The target was a large polyvalent protein associated domain-containing protein from Eubacteriales. Its site comprised a helical stretch rich in aromatic and basic side chains, together with a short strand and its flanking loops.

Target sequence: MFKRRKGYTIEFDFPEKSTCNGYSVTCTYKYNKKIDKYALEMELKNKDIGDSFRIDRQEIDTQYISGNKDNIEDNVKRIVQQAMFSGFFDKYIKRYEYTVKCFEKGNEYYEQEYFKNN

Starting nanobody sequence: DVQLVESGGGLVQPGGSLRLSCAASGFTFSDFPMGWFRQAPGKEREFIGAIENIDGLTFYAVSEKGRFTISRDNSKNTLYLQMNSLRPEDTAVYYCAALDQGDDVDDSEVYWGQGTLVTVSS

Predicted structure:
């Protein structure tokens, strides 16, 4: 499900049975002691074609974390795994795919009208 | 009449920064997802990223590699693209796009600006 990369960055694969198994998640994290929050930046990658997109920073209060809050990396792993099980990424993937599909169809139409007028 | 007018393009040295603006009129700006595309010489127009209207969520294509930031100011009907660490391969005409989402993809329509040229060269 996950593997460690580059210090404060962790890569996660979805389970093979997940409808999102064509994607992976890269999470870059920081814990801010002053406000007792985790800041997560997450990037989803389409593993087949290499395209990806970034979900902007998410701030997570520690009150939503089970376990020892001093174990930063394990807490981040639990947060991301729970997000995978809860369908958090599924809705972002659907929003991304639909929005991009609409923009790309509009781009195809623009190219067709250009050739038609030339 | 939907109108999108990009500005802020120009000549910039490699490693420099540039902020593009897109002034929107003729529609309720806050109801539309907005996006940026670019077209380099000899290449197809490619998606850079988008910002949604509902919660301001942003999507970025991997090609920008974390160097670009999309934002919007609904009070000014303006979309922005902040570009940092510019490289010669970023040379392109940059296009603003507004998405009128329908109930499905076939009912959707995209409105385009005329483009603004960004040249990255020493």
């Amino acid at each position: 499900m996950f593997k460690r990369r580059k210090g404060y960055t962790i890569e996660f694969d979805f389970p093979e049975k997940s409808t999102c198994n064509g994607y992976s998640v890269t999470c870059t994290y920081k814990y801010n002691k002053k406000i007792d929050k985790y800041a997560l930046e997450m990037e989803l990658k389409n593993k087949d074609i290499g395209d990806s997109f970034r979900i902007d920073r998410q701030e997570i209060d520690t009150q939503y974390i089970s376990g020892n809050k001093d174990n930063i990396e394990d807490n981040v792993k639990r947060i991301v795994q729970q997000a995978m099980f809860s369908g958090f990424f599924d809705k972002y993937i659907k929003r991304y795919e639909y929005t991009v599909k609409c923009f790309e169809k509009g781009n195809e139409y623009y190219e067709q009208e250009y050739f038609k007028n030339n | 009449d939907v109108q999108l007018v990009e500005s802020g393009g120009g000549l910039v040295q490699p490693g420099g920064s540039l902020r593009l603006s897109c002034a929107a009129s003729g529609f309720t700006f806050s109801d539309f997802p907005m996006g940026w595309f670019r077209q380099a010489p000899g290449k197809e127009r490619e998606f850079i990223g988008a910002i949604e209207n509902i919660d301001g969520l942003t999507f970025y294509a991997v090609s920008e590699k974390g160097r670009f930031t999309i934002s919007r100011d609904n009070s000014k009907n303006t979309l922005y693209l902040q570009m940092n660490s510019l490289r010669p391969e970023d040379t392109a005409v940059y296009y603003c796009a507004a998405l009128d989402q329908g109930d499905d993809v076939d009912d959707s329509e995209v409105y385009w600006g005329q483009g603004t040229l960004v040249t990255v060269s020493s």

Residues were numbered sequentially along each chain, not by an antibody scheme. All structures and effects were computed, and none was confirmed experimentally. In the starting model, the binder's CDR2 lay against target Arg95, CDR3 ran alongside target Tyr98 and Cys102, and the framework met target Phe103 and Asn107. Each candidate was compared with its parent, the best design so far.

The first candidate carried M34Y/A97Y/D104L. Binder Met34 had grazed target Phe103, Ala97 had rested on that ring, and the Asp104 backbone had hydrogen-bonded to target Tyr98. The binder showed a large loss in predicted affinity. No reliable pose emerged, possibly because the tyrosines crowded the space around target Phe103.

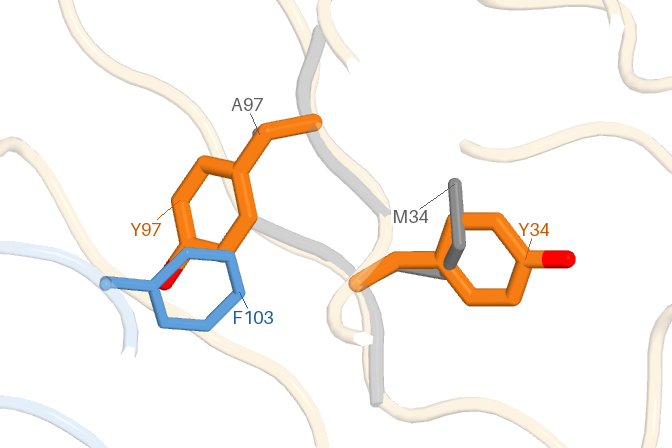
A97Y and M34Y laid onto the parent's pose near target Phe103, with old side chains gray, new ones orange and target residues blue. In every panel, a dashed line is a polar contact in that particular model; the text goes by what most predictions agree on, which may be fewer bonds.

F59K/G102W replaced binder Phe59, which had touched target Phe53, Arg95, Tyr96 and Thr99, and binder Gly102, whose backbone had bonded to target Tyr98. This variant was expected to bind far worse and could not be placed with confidence. Lysine may have suited the largely aromatic patch poorly, or tryptophan may have distorted CDR3.

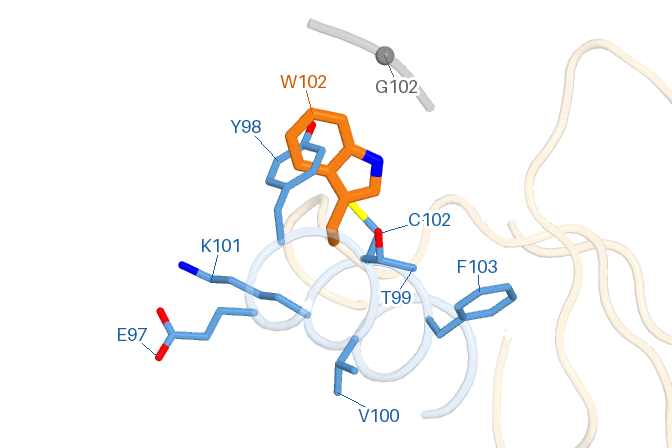
G102W laid onto the parent's pose, beside target Glu97 through Phe103.

In G35L/V105W, binder Gly35 had lain at the edge of target Phe103, and binder Val105 among target Tyr98, Lys101, Cys102 and Lys105. Relative to the parent, computed affinity was sharply lowered. The pose was uncertain, although excess bulk at either position was a plausible cause.

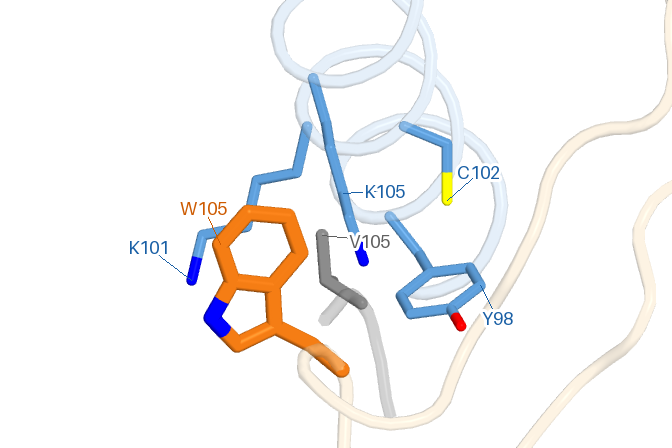
V105W with target Tyr98, Lys101, Cys102 and Lys105.

L57H/G102A/D104Y altered binder Leu57, which had leaned on target Tyr92 and Arg95, and binder Gly102 and Asp104, both backbone partners of target Tyr98. The prediction classed it as strongly affinity-reducing and gave no dependable pose. Poorer packing by histidine or the loss of glycine's flexibility could have contributed.

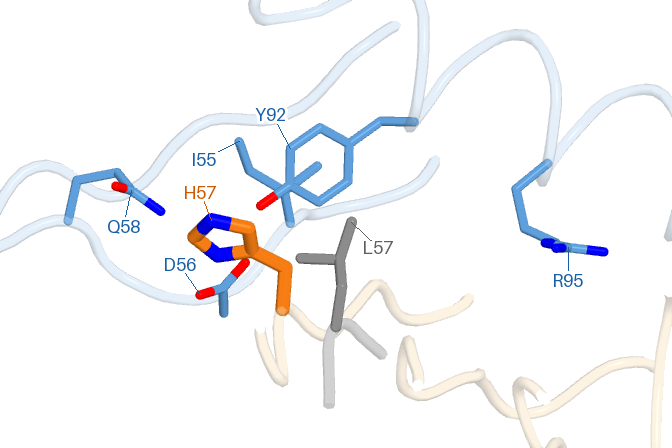
L57H with target Ile55, Asp56, Gln58, Tyr92 and Arg95.

G35E/V105I/S108R changed binder Gly35, near target Phe103, along with binder Val105 and Ser108, which had both touched target Cys102. Modelled affinity went down steeply, and no credible complex formed. Placing a charge at the probably enclosed position 35 was one possible reason.

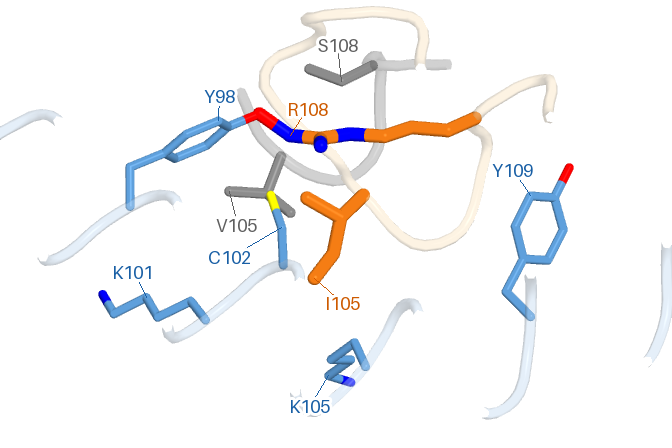
V105I and S108R with target Tyr98, Lys101, Cys102, Lys105 and Tyr109.

Before D55E/T58L/V105S, binder Asp55 had formed a salt bridge with target Arg95, binder Thr58 had brushed target Arg54, and binder Val105 had sat against the helix. The mutations brought a loss in predicted affinity. Glu55 lost the bridge, Leu58 remained peripheral, and Ser105 retained only target Lys101. These losses apparently outweighed new packing by binder Phe47 and Leu99.

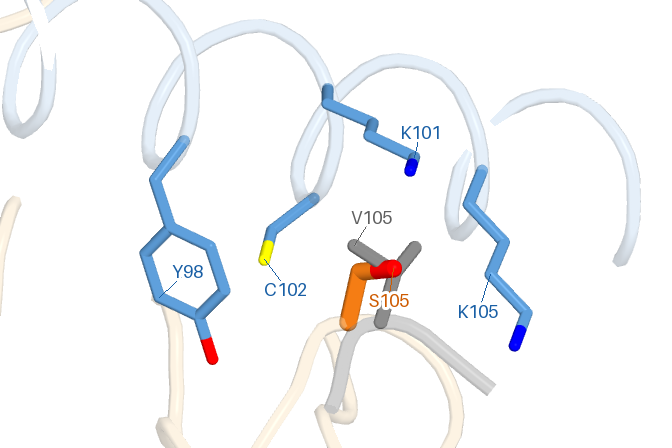
V105S with target Tyr98, Lys101, Cys102 and Lys105.

G35P/E52Q/V105R again changed binder Gly35 and Val105 facing the helix, together with Glu52, which had paired with target Arg95 and hydrogen-bonded to target Thr99. The variant was predicted to bind far worse, with no settled pose. Removing an acid and adding an arginine probably suited the basic helix poorly, and proline may have disturbed the binder's strand.

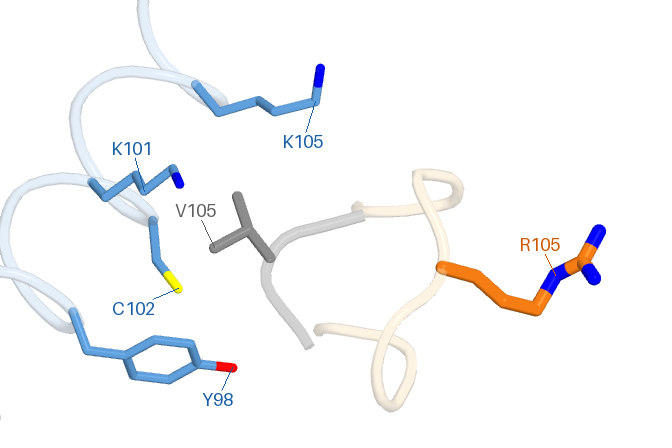
V105R laid onto the parent's pose, with target Tyr98, Lys101, Cys102 and Lys105.

G35M/A50I/L99F enlarged the binder residues around target Phe103, which Gly35 had skimmed and Ala50 and Leu99 had pressed against. Computed affinity was greatly lowered. Without a trustworthy pose, overfilling of the hollow that received this ring could only be inferred.

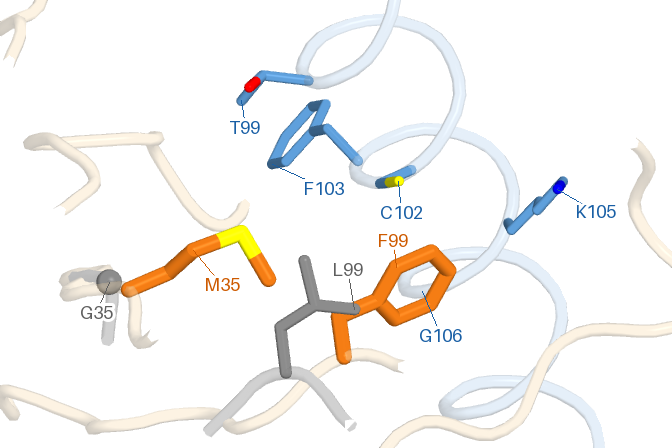
L99F and G35M with target Thr99, Cys102, Phe103, Lys105 and Gly106.

D104Y/D106T replaced binder Asp104, backbone-bonded to target Tyr98, and binder Asp106, salt-bridged to target Lys105. The pair was affinity-enhancing in the prediction, and this candidate became the parent. Tyr104 kept the backbone bond, Thr106 made no lasting contact, and binder Glu52, Leu57 and Thr58 gained contacts with target Arg95, Lys91 and Asp56, respectively. The salt bridge thus seemed dispensable, although the local contacts did not explain the gain.

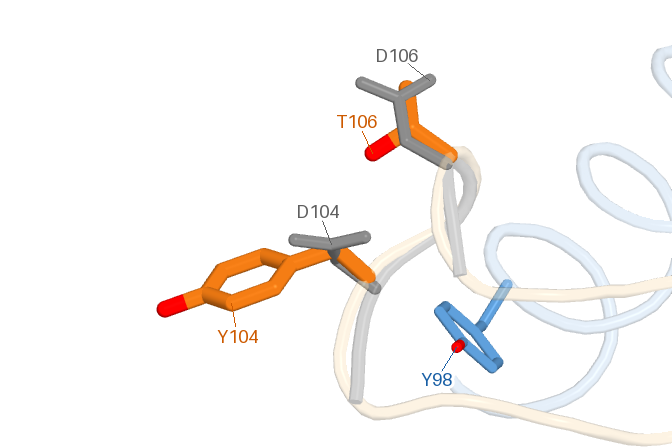
D104Y and D106T near target Tyr98, with the old binder laid onto the new pose.

E52D/Q101I/V105E changed binder Glu52, which had engaged target Arg95 and Thr99, binder Gln101, which had met target Tyr98 and Thr99, and binder Val105 on the helix. Predicted affinity went down. Asp52 kept only the salt bridge, Ile101 and Glu105 touched only target Tyr98, and binder Thr58 left target Asp56. Thinner packing and the lost hydrogen bonds probably both mattered.

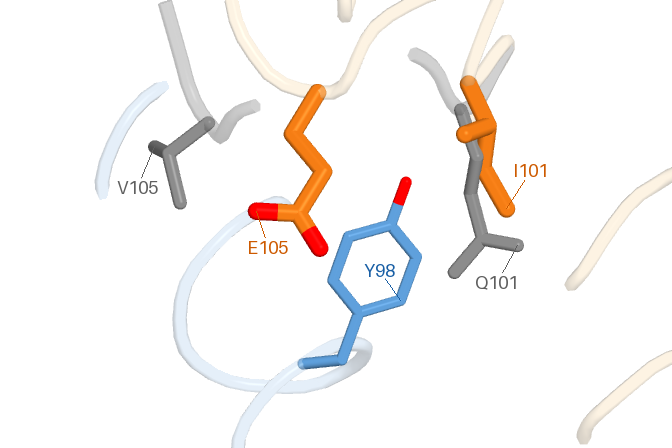
V105E and Q101I near target Tyr98, with the old binder laid onto the new pose.

M34L/D55W/V105P came next. Binder Met34 and Asp55 had made only glancing contact with target Phe103 and Lys91, respectively, while binder Val105 had held its helical patch. The candidate showed a gain in predicted affinity and became the parent. Trp55 lay against target Lys91, Tyr92 and Arg95, Pro105 preserved valine's contacts, and Leu34 stayed marginal. Binder Pro33 and Phe47 also closed onto target Phe103, although some contacts elsewhere lapsed. The broad indole plausibly helped by covering an aromatic ring and long basic side chains, but its effect was not isolated.

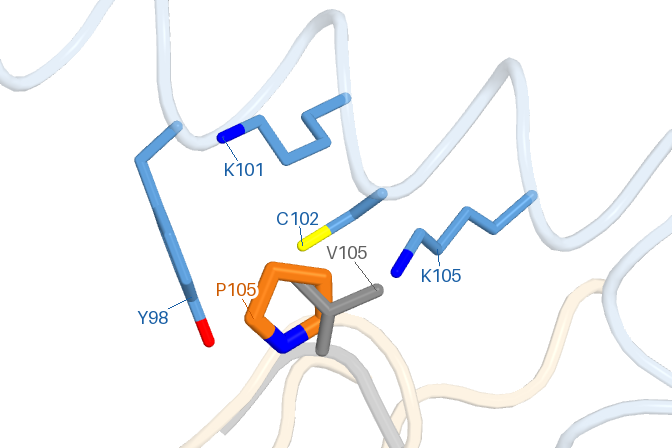
V105P with target Tyr98, Lys101, Cys102 and Lys105, the old binder laid onto the new pose.

W55Q/A97Y removed that indole from target Lys91, Tyr92 and Arg95 and enlarged binder Ala97, by then barely reaching target Phe103. The variant was expected to bind far worse, and its placement was unresolved. Lost packing or crowding by tyrosine, as suspected in the first candidate, could have been responsible.

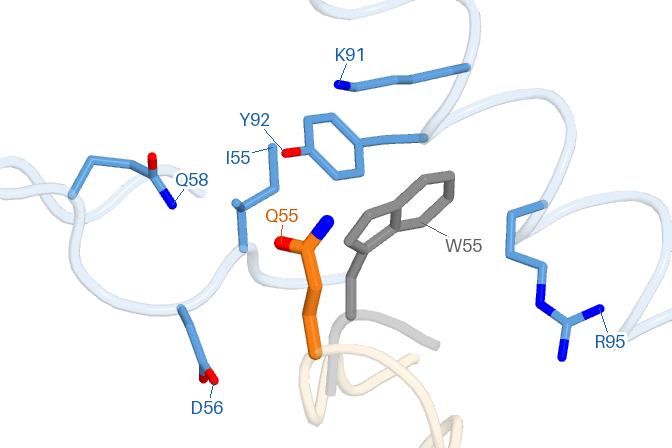
W55Q laid onto the parent's pose, with target residues including Lys91, Tyr92 and Arg95.

In Q101P/E109K, binder Gln101 had hydrogen-bonded to target Arg95 and Thr99 and touched target Tyr98 and Cys102, whereas binder Glu109 had lacked a stable partner. Modelled affinity was markedly lowered. Pro101 engaged only target Tyr98, and Lys109 remained unpaired. The loss of glutamine's hydrogen bonds was a likely cause, perhaps compounded by the charge reversal.

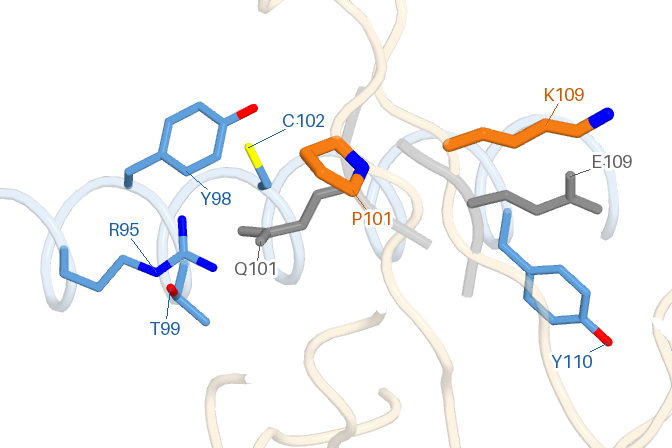
Q101P and E109K with target Arg95, Tyr98, Thr99, Cys102 and Tyr110.

P33L/N53D replaced binder Pro33, which had rested on target Thr99 and Phe103, and binder Asn53, hydrogen-bonded to target Arg95. The pair was computed to be strongly affinity-reducing and yielded no reliable pose. Although aspartate can pair with arginine, either mutation may have disturbed the shape of its loop.

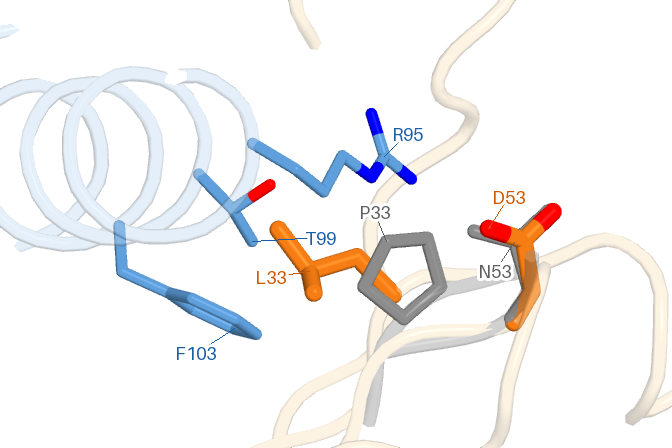
P33L and N53D laid onto the parent's pose, with target Arg95, Thr99 and Phe103.

G56N/Y104D changed binder Gly56, which had grazed target Asp56, and reverted binder Tyr104, by then only brushing target Tyr98. Predicted affinity went up, and both mutations were carried forward. Asn56 remained marginal, while Asp104 regained the backbone bond to target Tyr98. Aspartate may have suited the loop better once proline followed it, although a contribution from Asn56 could not be excluded.

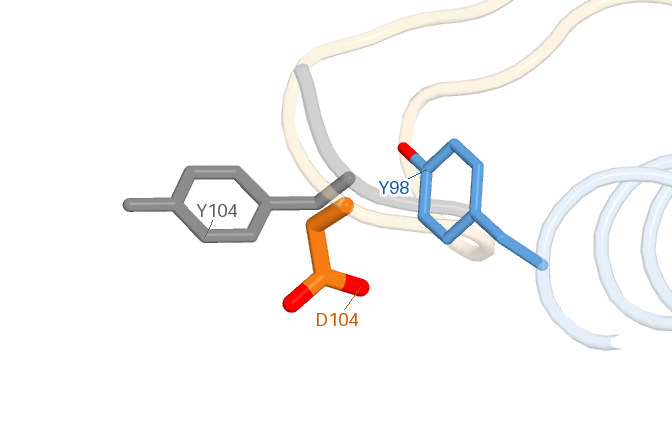
Y104D with target Tyr98.

I54E/D104W replaced binder Ile54, which had lain against target Arg95, and binder Asp104, backbone-bonded to target Tyr98. A large loss in predicted affinity followed. Each new residue scarcely reached the former partner, and binder Gln101 lost its bond to target Thr99. Both loops appeared less well seated, with the added acid failing to replace isoleucine's packing.

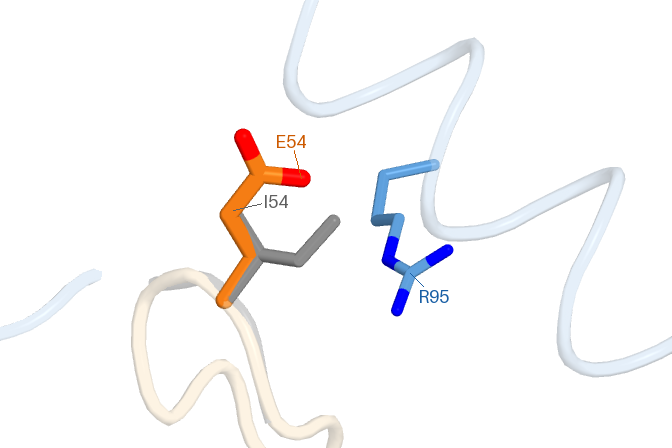
I54E with target Arg95.

The best design overall carried M34L/D55W/G56N/V105P/D106T and was predicted, with a confident interface, to bind far better than the starting nanobody.

Final sequence: DVQLVESGGGLVQPGGSLRLSCAASGFTFSDFPLGWFRQAPGKEREFIGAIENIWNLTFYAVSEKGRFTISRDNSKNTLYLQMNSLRPEDTAVYYCAALDQGDDPTDSEVYWGQGTLVTVSS

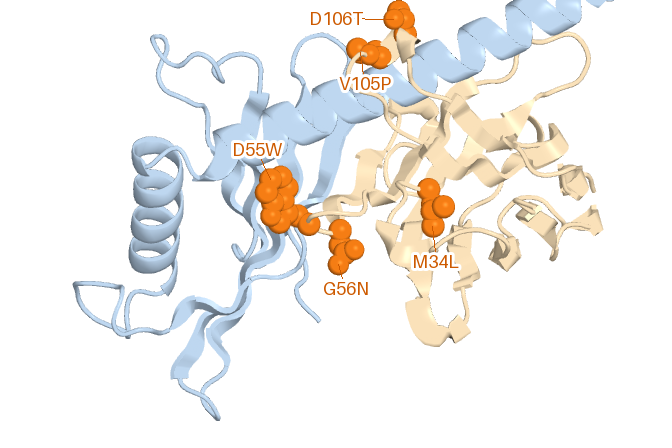
The final complex, with the target pale blue, the binder pale orange and side chains that differ from the start as orange spheres.

Taken together, the predictions favored a close nonpolar enclosure of target Phe103 by binder Pro33, Phe37, Phe47, Ala50, Leu99 and Val110, with small residues at binder positions 35 and 97. Around target Arg95 they favored mixed chemistry from the binder: an acid at 52, hydrogen-bonding amides at 53 and 101, and hydrophobic packing from Ile54, Trp55 and Leu57. Binder Phe59 covered target Phe53 and Tyr96, while the backbones of binder Thr58 and Tyr60 paired with the target strand. In CDR3, the preferred arrangement presented the backbone of residues 102 to 104 to target Tyr98 and set a compact nonpolar residue, proline or valine, at 105.

The changes to avoid, on these predictions, were added bulk around target Phe103, polar replacements for the binder's packing residues, and substitutions at binder Gln101 or Gly102. Because every candidate combined mutations, these preferences for individual positions remained inferences.